Client: The target is a DUF7674 domain-containing protein from Chryseobacterium.

Target sequence: MNHTEAVAEIIKVIPETKEEFQESYKTKSPYMVINVFTRQIKKLIRDNDQKILLKSIRKMNQLYNKGDQALKNAIENIFIYSLDSFTFSSEPAYKKMIFDKMSLSLQNNYLHQVYKSGI

Starting minibinder: SKKEIRKLLRAAKIRFKMSVKLRNVYKQHAKYFGYDASESIRDARRDIREALRNIRKYRKLLAQ

Folding the sequences together gives this model.
């Protein structure tokens, strides 16, 4: 799955992204595509929209599992690095719900990044 | 309790490290982010500042 196919998958979960992805530069690279999706997830957390949030995390799992190496790299470098910023002010149970919904592969990538940081 | 403050300190340190990584990604790939690069870098810098503020706060509370 390349980043162009990922755009279609993201629109299925968050239809309002269709309008944002009409700007051609936002579909140029996996980093732009994942940045758009990640910013929408941040909004869903801020707005406490749990139903669409959990669907979006499930979609992110699918993109990571089926994605080519460029799409996997974008998810690791944008979505994984953003997680603590999204959830810093969230209740512990809400943070755990989000993390537990992530696939084992995404969870392991996050934990590896924390471990590498020496914290 | 000090146990809870230590957990908050660890969370702030993780937020700091991840936000630095994220800022660096946006800076290294700025040409691919176009008009969004400046906003994303600004957001990451804000997260870094907030994390550092929290680290200082929790260290002071642990020293009491």
């Amino acid at each position: 799955m390349n980043h162009t196919e990922a755009v279609a998958e993201i629109i299925k979960v968050i239809p309002e992204t269709k309008e944002e992805f009409q700007e051609s530069y936002k579909t140029k690279s996996p980093y732009m595509v994942i940045n758009v999706f990640t910013r929408q997830i941040k909004k869903l957390i801020r707005d406490n929209d749990q139903k669409i949030l959990l669907k979006s995390i499930r979609k992110m799992n699918q993109l990571y599992n089926k994605g080519d190496q460029a799409l996997k790299n974008a998810i690791e470098n944008i979505f994984i690095y953003s997680l603590d910023s999204f959830t810093f002010s969230s209740e512990p149970a809400y943070k755990k719900m989000i993390f537990d919904k992530m696939s084992l592969s995404l969870q392991n990538n996050y934990l590896h990044q924390v471990y590498k940081s020496g914290i | 309790s000090k146990k809870e403050i230590r957990k908050l300190l660890r969370a702030a340190k993780i937020r700091f490290k991840m936000s630095v990584k994220l800022r660096n990604v946006y800076k290294q790939h700025a040409k691919y982010f176009g008009y969004d690069a400046s906003e994303s870098i600004r957001d990451a810098r804000r997260d870094i500042r907030e994390a550092l503020r929290n680290i200082r706060k929790y260290r002071k509370l642990l020293a009491q």

Consultant: The structures and binding effects we discuss are computed predictions, plausible guesses rather than measurements.

Client: Binder Lys21 rests against the target's Tyr81. What does K21R do?

Consultant: It ranks about level with the starting design, which remains the parent, the design we edit from. Arginine keeps that contact and adds hydrogen bonds to target Ser117 and the backbone of Gln113, with no evident benefit.

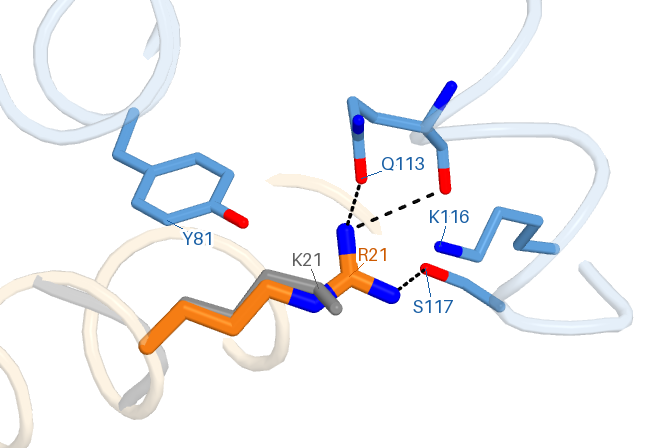
K21R, with the old side chain in gray, the new one in orange, and target Tyr81, Gln113, Lys116 and Ser117 in blue. Dashes in these pictures mark polar contacts in a single prediction; the text counts only contacts that most of the models share.

Client: What about M18V with D47L? Binder Met18 lies against target Tyr81, Gln113 and Val114, while Asp47, on the binder's second helix, hydrogen-bonds to target Ser85.

Consultant: The pair is predicted to bind far worse, and no reliable binding position emerges. Valine may be too short to replace methionine, and leucine's side chain cannot hydrogen-bond, but either edit could be responsible.

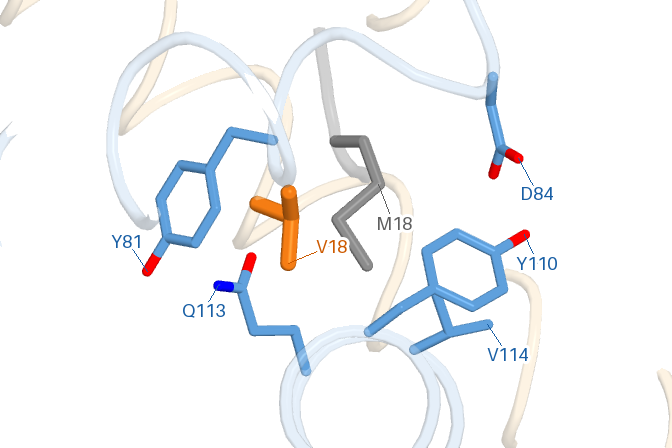
M18V beside target Tyr81, Gln113 and Val114.

Client: Ile14, on the binder's first helix, touches target Val114 and Ile119. How does I14L fare?

Consultant: It ranks better and becomes the parent. Leu14 keeps those contacts and also reaches target Asp84. Nearby, binder Ala11 now meets target Phe88, and binder Arg15 and Ser19 engage target Ser85. Leucine branches farther from the backbone than isoleucine, which may let this stretch of helix settle more snugly.

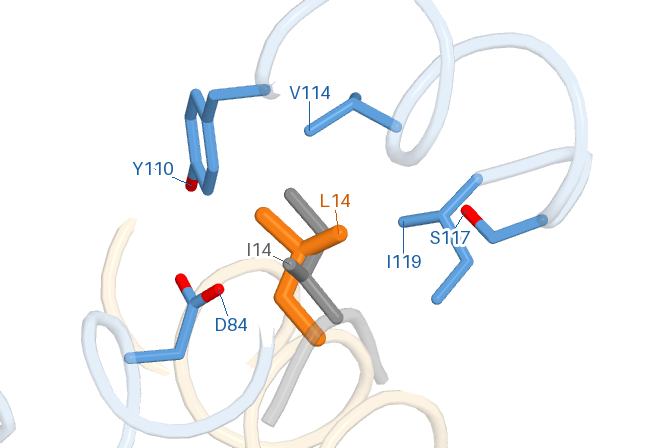
I14L among target Asp84, Val114 and Ile119.

Client: In this parent, Phe33 touches target Tyr31, Asn35 and Ile78. Binder Asp36 hydrogen-bonds to the target's Tyr25, touches its Met32 and forms a salt bridge with its Arg39. What happens with F33V and D36V?

Consultant: Together they are predicted to be harmless, though they are not carried forward. Neither valine holds a steady contact with the target. Gains elsewhere may compensate, including hydrogen bonds from binder His29 to target Ser29 and from binder Lys17 to the backbone of target Ser117.

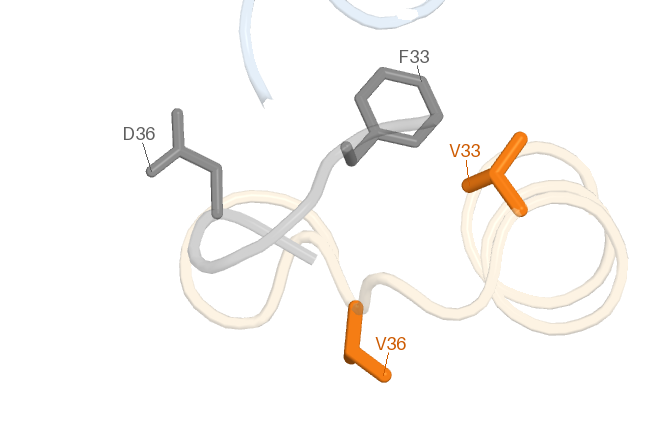
F33V and D36V, with the old binder superimposed on the new pose and no target residue near enough to draw.

Client: Binder Ser19 hydrogen-bonds to target Ser85. And S19N?

Consultant: That edit is expected to reduce affinity sharply. Asparagine still makes the bond, but binder Arg15 loses its packing against target Asp84 and Ser85. The larger side chain probably crowds its neighbor one helical turn away.

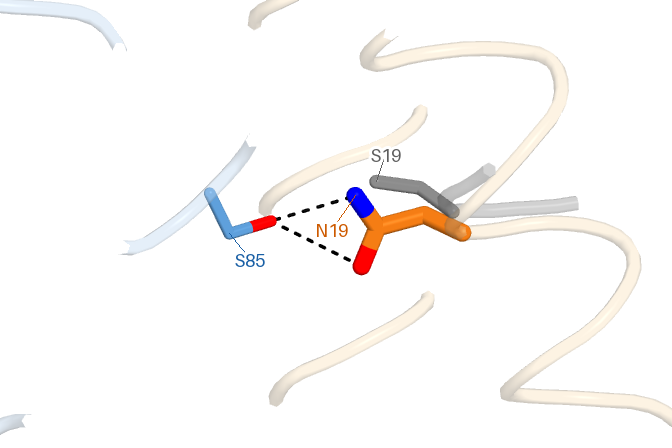
S19N next to target Ser85.

Client: Suppose we combine R15H and D36W. Binder Arg15 lies along target Asp84, Ser85 and Phe88, hydrogen-bonding to the serine, and binder Asp36 engages target Tyr25, Met32 and Arg39.

Consultant: This variant ranks worse. His15 keeps the packing without the hydrogen bond, Trp36 touches only target Tyr25, and binder Ser19 loses its bond to target Ser85. Since replacing Asp36 is tolerated in the valine pair, I suspect the lost bonds to Ser85, although neither edit is isolated.

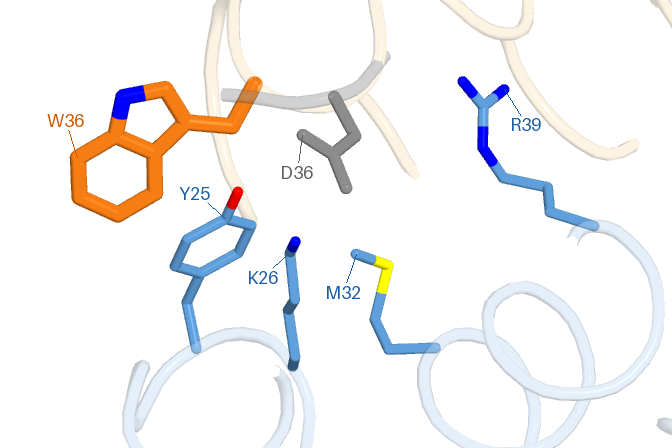
D36W near target Tyr25, Lys26, Met32 and Arg39.

Client: The parent's Leu14 contacts target Asp84, Val114 and Ile119. What does L14V give?

Consultant: It is predicted to diminish binding. Valine retains target Val114 and Ile119 but misses Asp84, and the neighboring contacts that arrive with leucine disappear. Like isoleucine, valine branches close to the backbone, which suggests that shape and reach matter here.

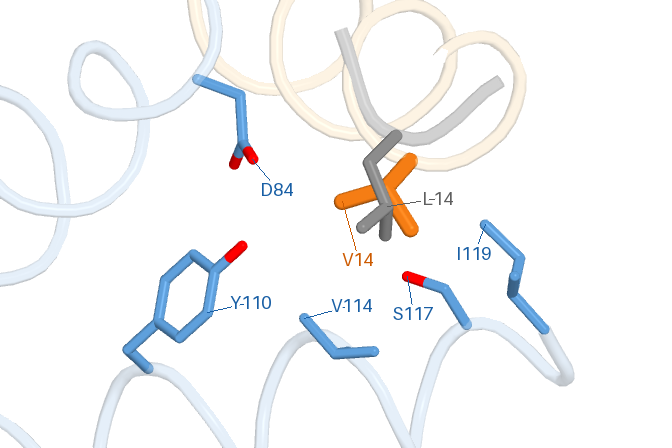
L14V with target Asp84, Val114 and Ile119.

Client: And L14N, replacing the same leucine?

Consultant: Asparagine is predicted to bind worse. It touches only target Val114. Binder Arg10 lets go of target Ile119, and binder Ala11 and Ala12 leave target Phe88, while new contacts from binder Met18 and Lys21 apparently fail to compensate. Though close to leucine in size, this polar side chain probably suits the hydrophobic patch poorly.

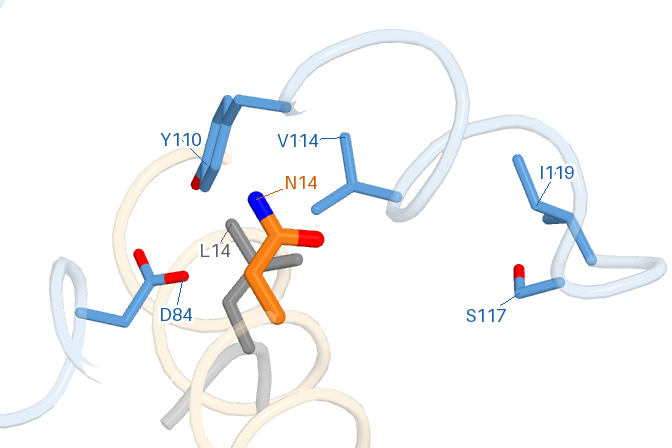
L14N facing target Asp84, Val114 and Ile119.

Client: Binder Lys17 leans on target Ser117 and Ile119. How does K17R compare?

Consultant: The ranking hardly moves, so the parent keeps lysine. Arginine preserves the contacts and adds a hydrogen bond to the backbone of target Ser117. Such a bond may gain little over the bonds to water it replaces.

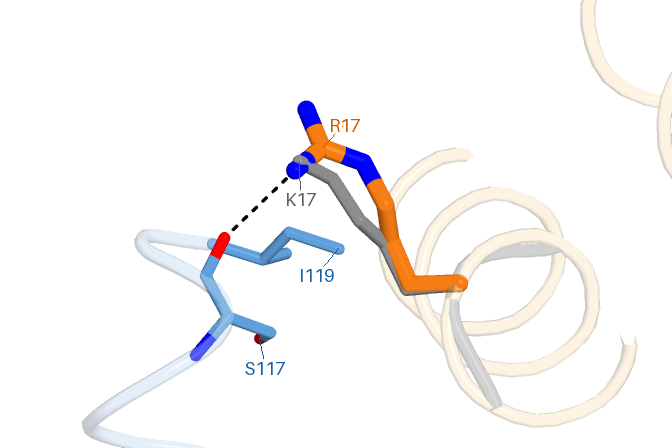
K17R alongside target Ser117 and Ile119.

Client: What of R15E with K21M? Binder Arg15 meets target Asp84, Ser85 and Phe88, and binder Lys21 meets target Tyr81.

Consultant: That combination is predicted to be very harmful, leaving the binder without a dependable placement. Glutamate would put a negative charge near target Asp84, so repulsion is plausible, but the methionine may contribute too.

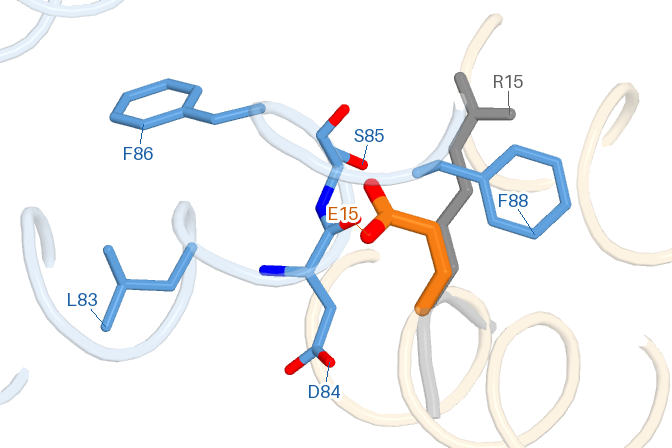
R15E, with the variant overlaid on the parent's pose, near target Asp84, Ser85 and Phe88.

Client: Take L14V with M18K. Both original binder residues touch target Val114; the leucine also reaches the target's Asp84 and Ile119, and the methionine its Tyr81 and Gln113.

Consultant: It ranks far worse, and the interface is too uncertain to describe. L14V alone is milder, so M18K seems to add to the loss, perhaps by forcing a charge into a spot that prefers a long nonpolar chain.

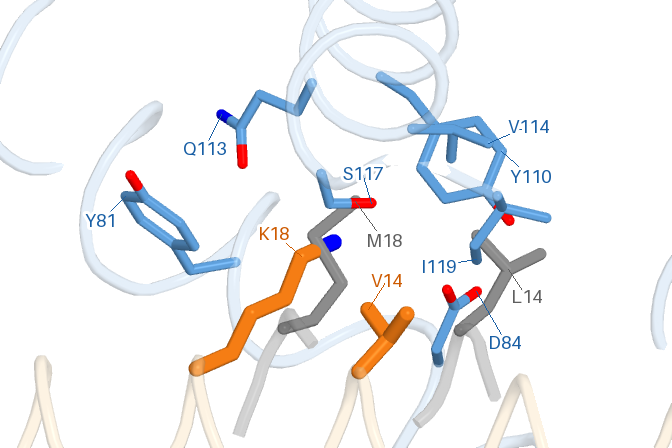
M18K and L14V amid target Tyr81, Asp84, Gln113, Val114 and Ile119.

Client: How about A11H with L14R? Binder Ala11 touches target Phe88, and binder Leu14 spans target Asp84, Val114 and Ile119.

Consultant: Predicted binding is much worse. His11 and Arg14 keep those partners, and the arginine even forms a salt bridge with target Asp84. However, binder Arg10 and Lys13 lose target Ile119, and binder Ala12 loses target Phe88. Either bulkier residue could be nudging this end of the helix away.

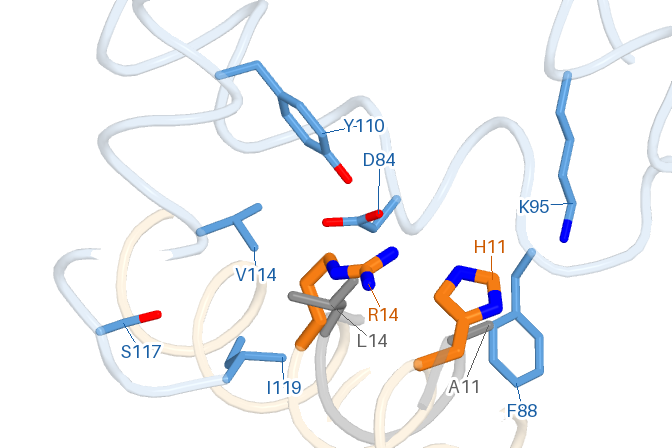
L14R and A11H with target Asp84, Phe88, Val114 and Ile119.

Client: And L14R with D47Y, replacing that leucine and the binder aspartate bonded to target Ser85?

Consultant: These edits are expected to reduce affinity greatly. Arg14 pairs with the target's Asp84 and hydrogen-bonds to its Tyr110, but loses its Ile119. Tyr47 rests on target Ser85 and bonds to target Lys42 instead. Binder Arg10 and Ala11 lose their contacts with target Ile119 and Phe88, respectively. The new polar bonds seem not to repay the lost packing, though the edits' shares are unknown.

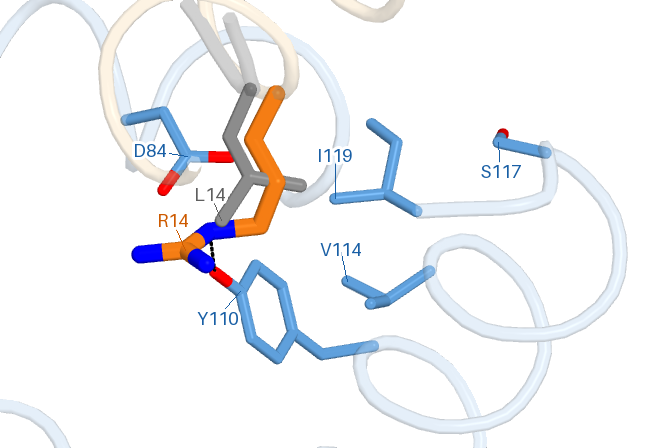
L14R near target Asp84, Tyr110, Val114 and Ile119.

Client: Back at binder Lys21, against target Tyr81, what does K21W do?

Consultant: Tryptophan ranks far worse, with no trustworthy arrangement of the complex, so contacts cannot explain it. Given that arginine is tolerated, the site may need a flexible or positively charged side chain rather than a broad, rigid ring system.

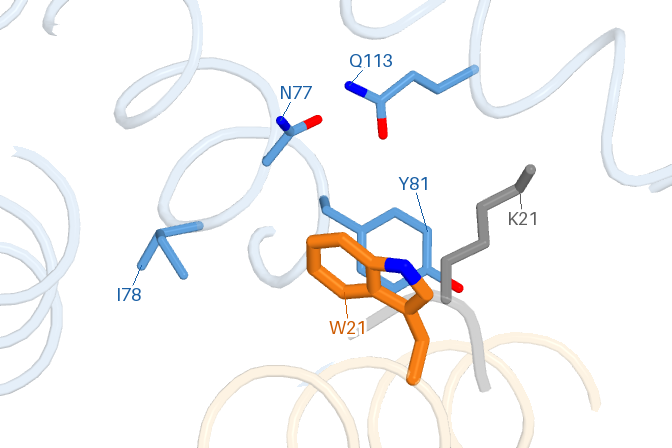
K21W by target Asn77, Ile78, Tyr81 and Gln113.

Client: Binder Arg10 touches target Ile119, while binder Glu39 only grazes target Arg39. What follows from R10I with E39F?

Consultant: Predicted binding is essentially unchanged, and the parent stays. Ile10 still touches target Ile119, and Phe39 finds no lasting partner. Position 10 may supply mainly a nonpolar surface, and position 39 seems peripheral.

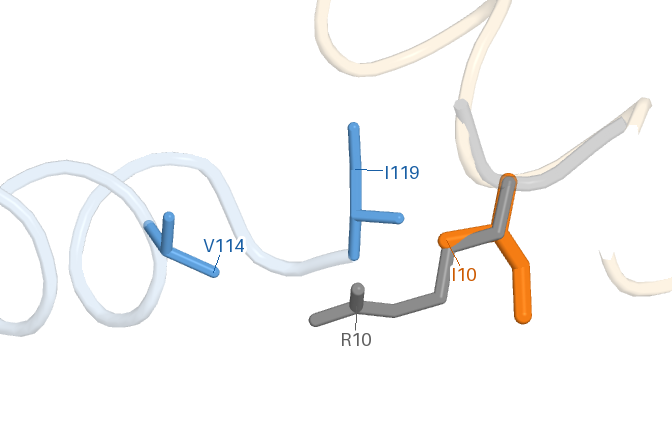
R10I near target Val114 and Ile119.

Client: Consider L14R with S19Y. Binder Leu14 sits against target Asp84, Val114 and Ile119, and binder Ser19 bonds to target Ser85.

Consultant: The variant is predicted to diminish binding severely, and it cannot be placed reliably. Both edits are suspect: every variant with Arg14 fares badly, though it never appears alone, and tyrosine is larger still than the asparagine that seems to crowd position 19.

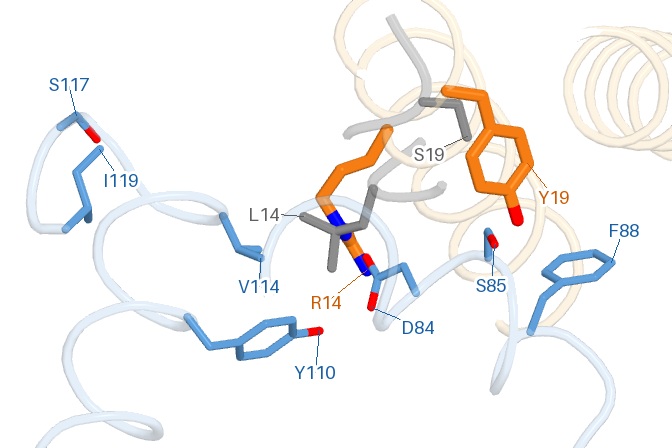
L14R and S19Y with target Asp84, Ser85, Phe88, Val114 and Ile119.

Client: What about V25T with Y35P? Binder Val25 contacts target Tyr31, Asn77 and Tyr81, and Tyr35, in the binder's loop, touches target Tyr25.

Consultant: The pair is predicted to boost binding, and both edits are kept. Thr25 gives up the target's Tyr81 but stays against its Tyr31 and Asn77, adding a hydrogen bond to the Asn77 backbone. Pro35 still touches target Tyr25. Threonine offers a hydroxyl on a valine-like frame, and proline may stiffen the loop; either or both could account for the gain.

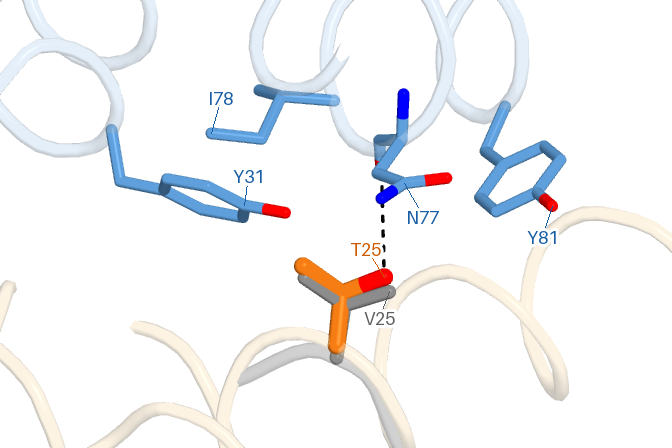
V25T among target Tyr31, Asn77, Ile78 and Tyr81.

Client: Which design comes out best overall?

Consultant: The one carrying I14L, V25T and Y35P, which ranks far better than the start and has a confidently predicted interface.

Final sequence: SKKEIRKLLRAAKLRFKMSVKLRNTYKQHAKYFGPDASESIRDARRDIREALRNIRKYRKLLAQ

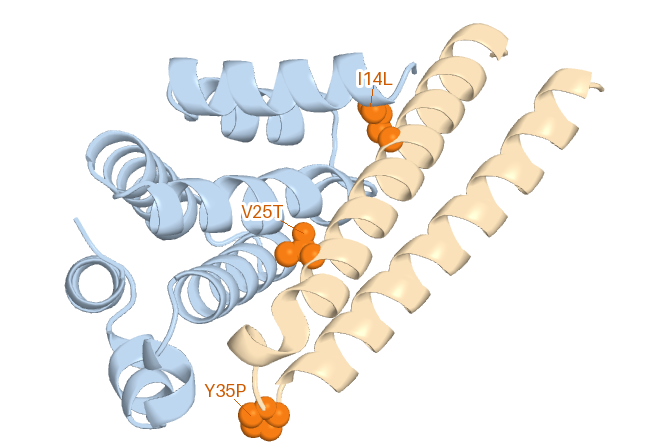
The final complex, with the target in pale blue, the binder in pale orange and side chains that differ from the start as orange spheres.

Client: So what does this target want from a binder?

Consultant: The predictions favor a closely fitted first helix. At binder position 14 they prefer leucine, spanning target Asp84, Val114 and Ile119, over isoleucine, valine or asparagine. They favor a small serine at 19 beside target Ser85, and lysine or arginine at 21 against target Tyr81.

Paired edits suggest keeping binder Arg15 along target Asp84, Ser85 and Phe88, and binder Met18 against target Tyr81 and Val114. Binder Thr25 and Pro35 are favored together. Binder Leu22, Tyr26 and His29 also line the modelled interface, but no variant probes them, while positions 10, 17, 33, 36 and 39 tolerate some change.

The predictions argue against added bulk at binder position 19 and tryptophan at 21, and less directly against positive charge at 14 or 18 and negative charge at 15. An extra hydrogen bond or salt bridge does not by itself promise better predicted binding, especially when packing against the target's Phe88 and Ile119 is lost along the way.